# Reading the interface between a minibinder and a histidine kinase

The target, from a Mesorhizobium histidine kinase: MPPLLDGLRILVLEDEFLIAMDVEQLCRDYGAGDVVIARDLAEIDRQSIASQFDAAIVDLMLGGTSTLDFASRLRESGVPFVFASGYSEMDEIRVAFPDVRLVTKPYSGDDLVEAVASACGRGPVV

The starting binder, 66 residues long: SLTPAEEVVREFEPEFRWLFRYRAPYGPGEARAIVRRIAKTMVRYLDAGMDPEELREAFREFRASQ

Predicted starting complex, target first:
């Protein structure tokens, strides 16, 4: 596998345990140096997000205003991120975050990894 | 041969079968890859000292939420 995520420290916001484990191993298979799973925003030291992580994967299934607030913090901190979602969550996110890639289900593992790598300025050079 | 952690993970085969009823539309090849990834993560946690009962409880909680 291309090491698209080599050495990156990745935050995964996902409340479904088995999905979070799948995403963690997927990131590690593409070279991630560290992966931290959080089930909600209370599990994360908000003052040090940019010092701890190089990228984030934000699952829209967490839902609600607190997810959008957290995404705004990532943007303000300069931490690249992508959304992972089902189709029904799209409109509000696209209005609020038009420049953030949304990876929609059903997605391949390659699609998710490529989206994260692209958000970090990696992947195929054009 | 299986390590002790791999033996614990194998106990979850019914949970993996149940998972894939709910993660359609994955084909069999992708489903197998997902299961392998989850299993590798579980083994890593167990090898790092996670209590096997914590994993069992997480699976029970996941199934109950469905």
């Amino acid at each position: 596998m291309p090491p698209l995520l080599d050495g990156l420290r990745i935050l995964v916001l996902e409340d479904e345990f088995l999905i979070a484990m799948d995403v963690e191993q997927l990131c590690r298979d593409y070279g991630a140096g560290d992966v931290v799973i959080a089930r909600d925003l209370a599990e994360i030291d908000r003052q040090s997000i940019a010092s701890q992580f190089d990228a984030a994967i934000v699952d829209l299934m967490l839902g609600g205003t607190s997810t959008l607030d957290f995404a705004s913090r990532l943007r303000e901190s300069g931490v690249p991120f992508v959304f992972a979602s089902g189709y029904s969550e799209m409109d509000e996110i696209r209005v609020a975050f038009p420049d953030v890639r949304l990876v929609t289900k059903p997605y391949s593992g390659d699609d998710l990894v490529e989206a994260v790598a692209s958000a970090c300025g990696r992947g195929p050079v054009v | 041969s299986l390590t002790p952690a791999e033996e614990v993970v194998r106990e979850f085969e019914p949970e993996f079968r149940w998972l894939f009823r709910y993660r359609a539309p994955y084909g069999p090849g992708e489903a197998r890859a997902i299961v392998r990834r989850i299993a590798k993560t579980m083994v890593r946690y167990l090898d790092a000292g996670m209590d096997p009962e914590e994993l069992r409880e997480a699976f029970r909680e996941f199934r109950a939420s469905q």

The site centres on a target helix with a hydrophobic patch (F17, L18, I19, M21) and a polar, mostly acidic stretch (D22, E24, Q25, R28, D29). Target residues P106 to G109 form one rim. The binder lays helix 3 along the site, with helix 4 at the hydrophobic patch and helix 2 reaching the rim.

The structures and binding outcomes here are all computational predictions, not experimental measurements. Each mutant is made from, and compared with, the template, meaning the best design so far.

## The binder's periphery

Q: Binder E7, on helix 1, has no lasting contact with the target. What does E7→R do?

A: The modelled interaction gets much weaker, and the mutant cannot be placed reliably on the target. The contacts do not explain this, though reversing a charge might disturb the binder's own fold. The starting design remains the template.

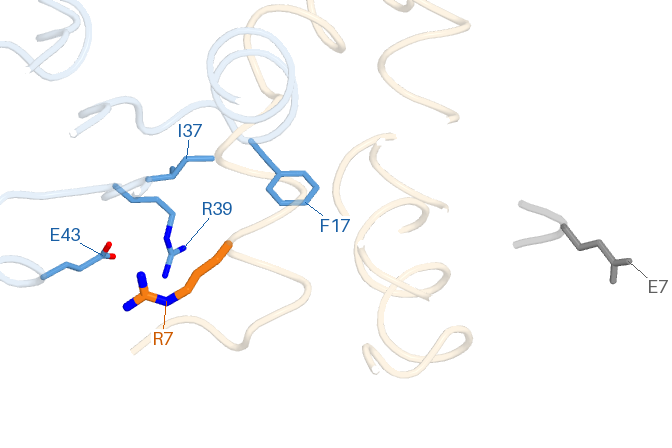
E7→R is overlaid on the template's pose, with the old side chain gray, the new one orange, and target F17, I37, R39 and E43 blue. Only one of the repeated predictions is pictured each time, with dashes for its possible hydrogen bonds; only those that persist from model to model count as bonds in the text.

Q: Binder R23, on helix 2, only grazes target I19. How does R23→N fare?

A: It underperforms badly in silico, finds no dependable position and is dropped. So faint a contact hardly accounts for the loss. Perhaps asparagine supports the helix less well, or the positive charge matters near an acidic target.

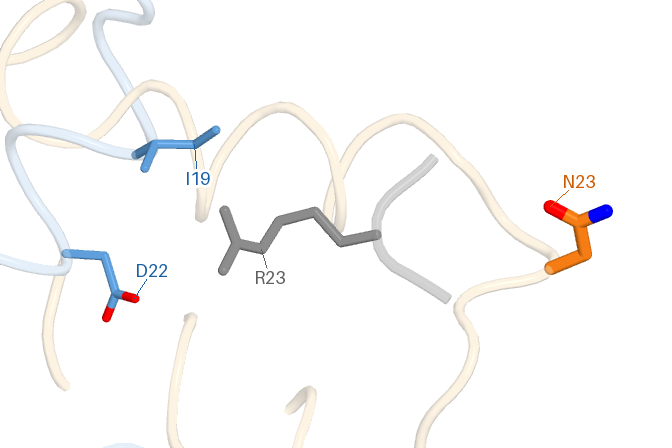
R23→N is overlaid on the template's pose beside target I19 and D22.

## Helix 3 and its neighbours along the target helix

Q: Binder E30 skims target Y107 to G109, and binder L55 rests on target F17. Binder R44 forms a salt bridge with target E24, hydrogen-bonds to Q25 and lies against the like-charged R28. What comes of E30→L + R44→P + L55→M?

A: The predicted effect is strongly negative, so the template stays. No trustworthy complex emerges. Proline lacks the backbone NH that a helix needs and may distort helix 3, but its share cannot be separated from the others.

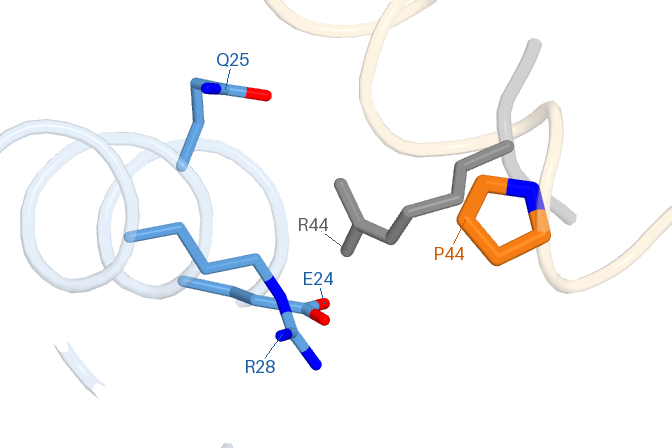
R44→P is shown with target E24, Q25 and R28.

Q: Binder P25 touches target P106. Binder R37 pairs with target D22 and lies along Q25 and L26, while binder K40 pairs with target D29 and touches Q25. What about P25→F + R37→Y + K40→H?

A: This mutant is far less likely to bind, by the model, and is set aside. Its placement is uncertain. Tyrosine and a mostly neutral histidine probably cannot replace the salt bridges, and the bulkier residue at 25 may contribute too.

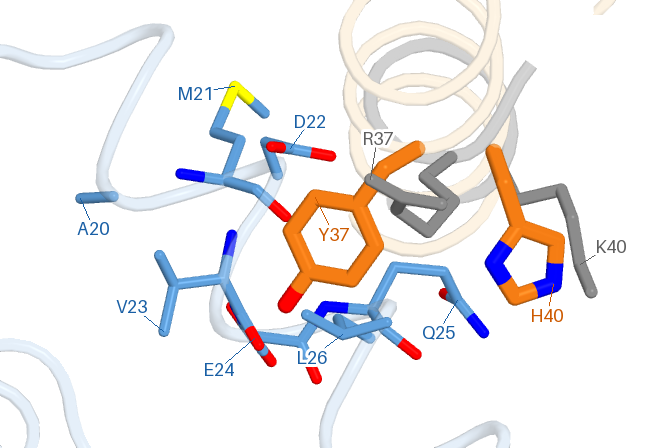
R37→Y and K40→H are overlaid on the template's pose along target A20 to L26.

Q: Binder L55 and A58 both sit against target F17, and binder R37 bridges to target D22. How does R37→K + L55→I + A58→G compare?

A: It is expected to reduce affinity sharply and is not kept. The model settles on no clear arrangement. Each change has a possible cost: lysine keeps the charge but loses arginine's forked hydrogen-bonding group, isoleucine reshapes the surface facing target F17, and glycine loosens helices.

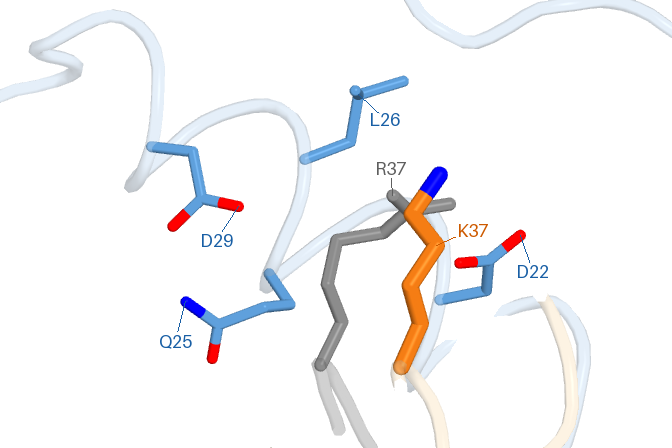
R37→K is shown with target D22, Q25, L26 and D29.

Q: Binder R44 reaches target E24, Q25 and R28. What happens with R44→S alone?

A: The modelled interaction weakens greatly, leaving the template as it is. There is no reliable complex to inspect, but a short, neutral serine presumably gives up the salt bridge to target E24 and offers little in return.

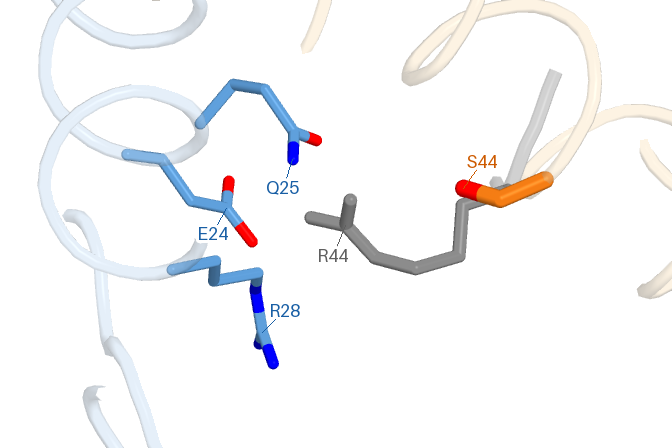
R44→S is overlaid on the template's pose near target E24, Q25 and R28.

Q: And R44→Q, which puts a longer neutral side chain opposite target E24, Q25 and R28?

A: The predicted effect is again large and negative, with no credible placement, and the change is discarded. Glutamine can make hydrogen bonds and removes the repulsion from target R28, yet neither seems to make up for losing the charged pairing.

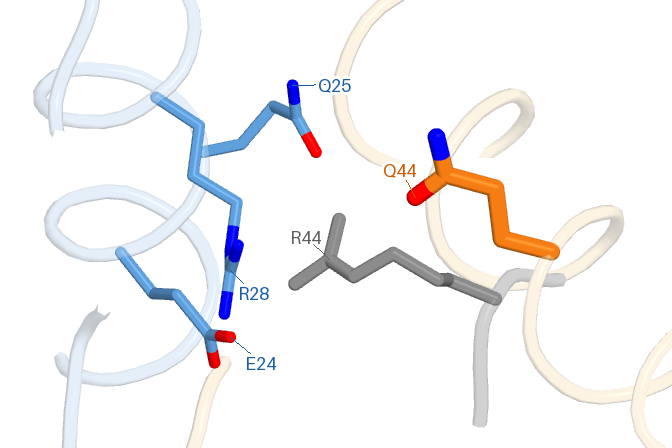
R44→Q appears on the template's pose with target E24, Q25 and R28.

Q: Binder I34 and R37 both meet target D22, and binder M42 touches target M21. What does I34→L + R37→K + M42→W bring?

A: It underperforms the template by a wide margin in silico and is dropped, its position unresolved. Tryptophan may be too bulky beside target M21. R37→K is also a suspect, though neither mutant carrying it isolates its effect.

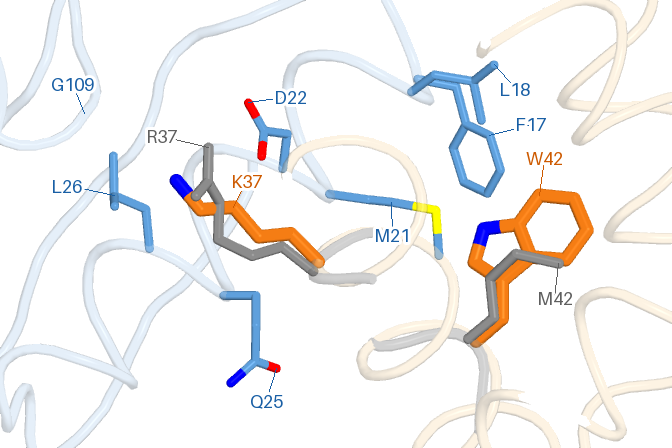
R37→K and M42→W are overlaid on the template's pose near target L18, M21, D22 and Q25.

Q: Binder Y45 leans on target M21 and E24 and hydrogen-bonds to the latter. What follows from Y45→R?

A: Predicted binding is about unchanged, and the template keeps Y45. The arginine still touches target M21, forms a salt bridge with E24 and hydrogen-bonds to Q25. The binder shifts, so that its Y26 bonds to the backbone of target T104 and P106, and its I34 moves from target D22 to P106. Binder P25 leaves target P106, and binder R37 leaves target Q25. Gains and losses appear to cancel.

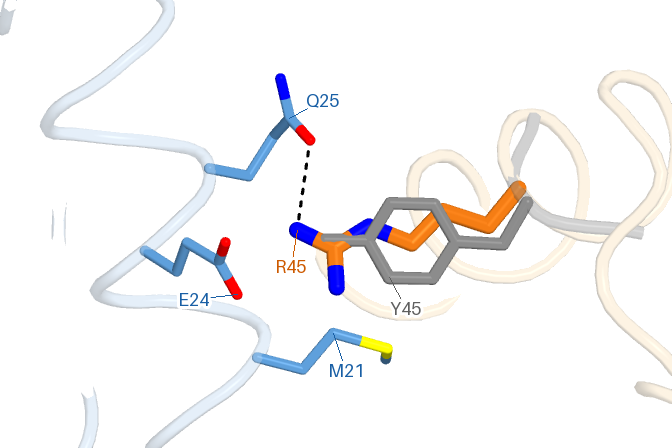
Y45→R is shown with target M21, E24 and Q25, with the old binder laid onto the new pose.

Q: Binder R44 lies between an opposite charge, target E24, and a like charge, target R28. What is the effect of R44→D?

A: The modelled interaction gets much stronger, and this mutant becomes the template. D44 itself holds no steady contact with the target. Elsewhere, binder E30 settles against target S108 and bonds to the backbone of G109, and binder L55 reaches target M21. Binder P25 leaves target P106, binder T41 loses its bond to target Q25, and binder Y45 stops leaning on target E24.

Aspartate may turn repulsion from target R28 into a longer-range attraction, which neutral serine and glutamine cannot supply. The contacts do not establish this, and the gain may come from the adjusted fit.

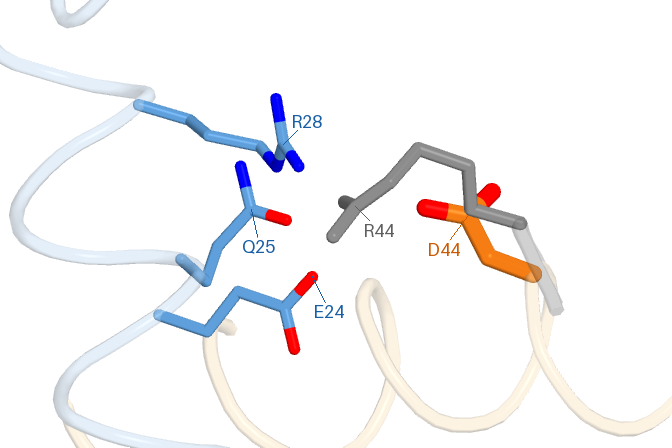
R44→D is shown with target E24, Q25 and R28.

Q: Binder T41 touches target M21 and hydrogen-bonds to its backbone. How does T41→A fare?

A: By the model, the mutant is much less likely to bind, so the template retains T41. No dependable complex is predicted. Losing the hydroxyl plausibly removes an anchor that matters in this template, where nearby binder D44 has no hold on the target.

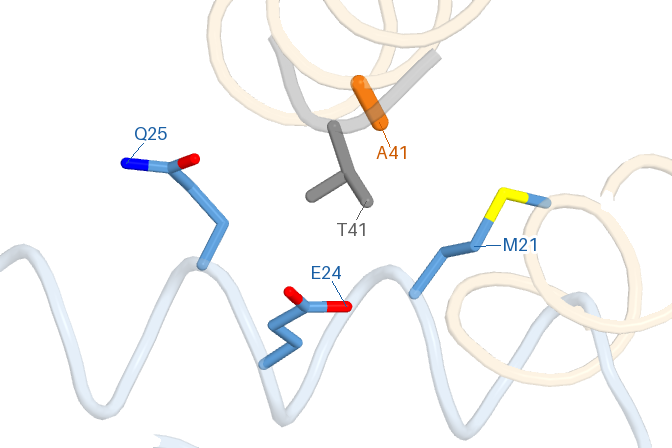
T41→A is overlaid on the template's pose beside target M21, E24 and Q25.

Q: Binder P28 and D44 have no regular target partners, while binder T41 holds target M21. What does P28→E + T41→A + D44→R do?

A: It is expected to enhance affinity, and all three changes pass into the template. Binder A41 fits against target M21. The restored R44 bridges to target E24 and bonds to Q25, still close to R28, while binder E28 makes no lasting contact.

T41→A is thus costly in one setting and acceptable in another. Arginine may supply the anchoring that alanine lacks, and glutamate may alter the start of helix 3, but no single change can take the credit.

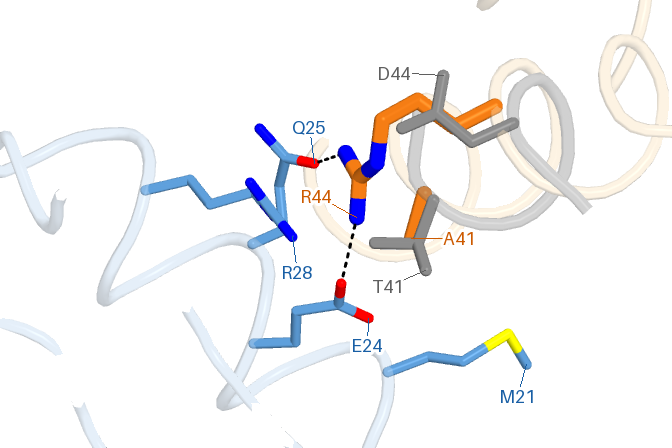
T41→A and D44→R are shown with target M21, E24, Q25 and R28.

## Around target D22 and the hydrophobic patch

Q: Binder R23 now brushes target P106 and Y107, binder R37 pairs with target D22, and binder S65 hydrogen-bonds to target E16. What about R23→T + R37→Y + S65→N?

A: The predicted effect is heavily negative, and the template stands. Binder N65 keeps the bond to target E16, while binder T23 has no steady partner. Binder Y37 lies against target Q25, L26 and D29, with no salt bridge to D22. Binder I34 also loses target D22, and binder E30 loses its bond to target G109. The missing salt bridge is a likely cause, although replacing binder R23 was costly on its own earlier.

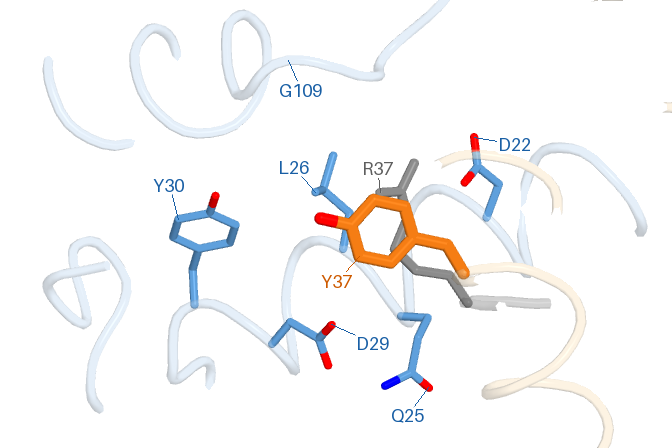
R37→Y is shown with target D22, Q25, L26 and D29.

Q: Besides pairing with target D22, binder R37 lies along target Q25 and L26. What does R37→F do by itself?

A: The modelled interaction becomes far weaker, with no convincing placement, and R37 stays. An aromatic ring offers surface for packing but no charge, which supports the inference that target D22 needs a positive partner here.

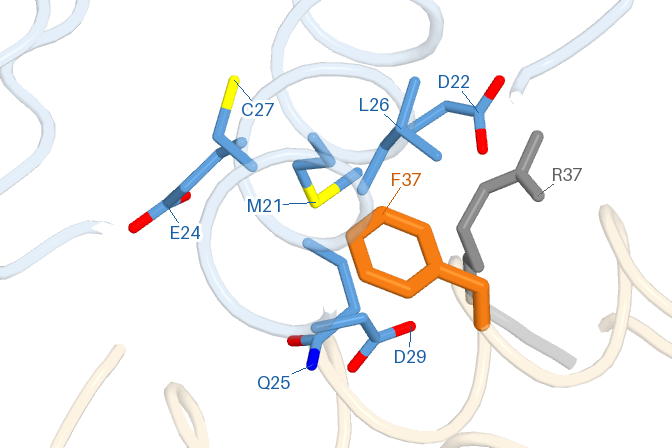
R37→F is overlaid on the template's pose near target D22, Q25, L26 and D29.

Q: Binder A58, on helix 4, touches target F17. How does A58→L compare?

A: It performs about level with the template in silico and is not adopted. Leucine still meets target F17, but binder M50 loses that residue, binder L55 loses target M21, and binder E61 loses its salt bridge to target R39. The extra bulk seems to displace neighbouring contacts for no net gain.

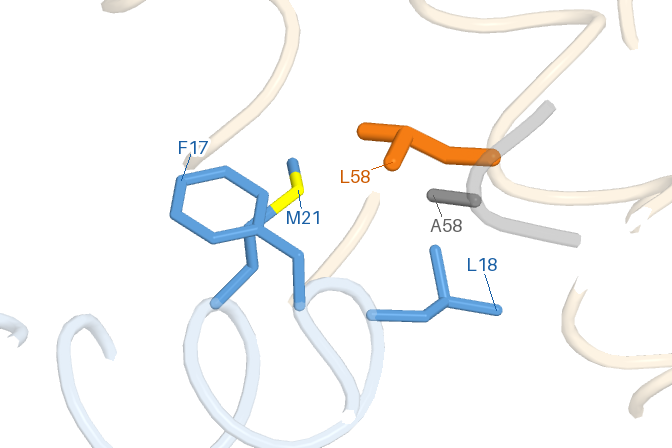
A58→L is shown with target F17, L18 and M21.

Q: Binder L19 grazes target L18, binder E30 holds target S108 and G109, and binder I38 nestles against target L18 and D22. What results from L19→M + E30→K + I38→K?

A: A large drop in affinity is expected, and none of the changes is kept. Binder M19 still only grazes target L18. Binder K30 loses the bond to target G109 and scarcely reaches S108. Binder K38 touches target L18 and bonds to its backbone, but forms no salt bridge with D22. Binder I34 also leaves target D22, while binder A41 gains target Q25.

Lysine at 30 cannot accept a backbone hydrogen bond as glutamate can, and at 38 it probably buries a charge beside a hydrophobic surface. Either could contribute.

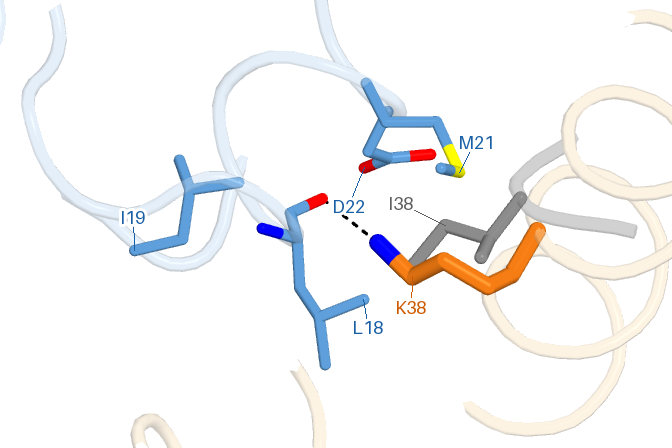
I38→K is shown with target L18, I19, M21 and D22.

## The whole interface

The best design overall is: SLTPAEEVVREFEPEFRWLFRYRAPYGEGEARAIVRRIAKAMVRYLDAGMDPEELREAFREFRASQ

It differs from the start by P28→E + T41→A, since position 44 has returned to arginine. It far outperforms the start in silico, and its interface is predicted with confidence.

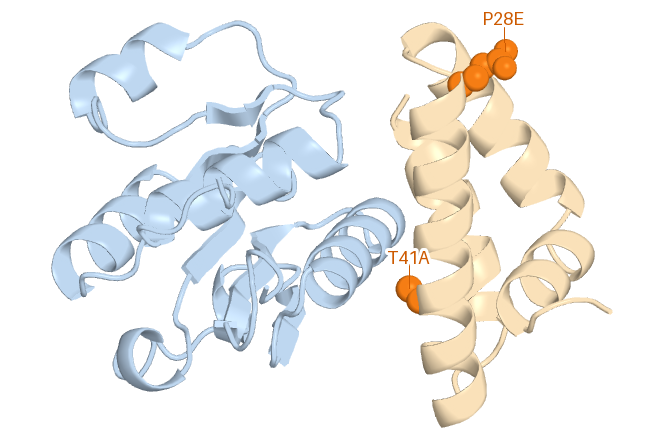
The whole complex shows the target in pale blue and the binder in pale orange, with the side chains that differ from the start as orange spheres.

The predictions favor a binder whose helix 3 matches the target's acids with long, positive side chains: R37 for target D22, K40 for D29 and R44 for E24. Every mutant that replaces R37 fares much worse, whereas K40 is never tested alone. Position 44 can work with arginine or aspartate, but does poorly with neutral serine or glutamine.

The favored design covers target F17, L18, I19 and M21 with largely nonpolar side chains: binder I38, A41, M42, Y45, M50, L55, A58, F59 and F62. Alanine at 41 is favored only in the company of binder E28 and R44, and neither arginine at 45 nor leucine at 58 brings a predicted gain. At the edges, polar binder residues complete the fit, with E30 at the backbone of target G109, E61 at target R39 and S65 at target E16.

The predictions argue against aromatic residues at binder position 37 and, less directly, against proline at 44, tryptophan at 42 and lysine at 30 or 38. They also favor keeping binder E7 and R23, which appear to matter despite having little or no contact with the target.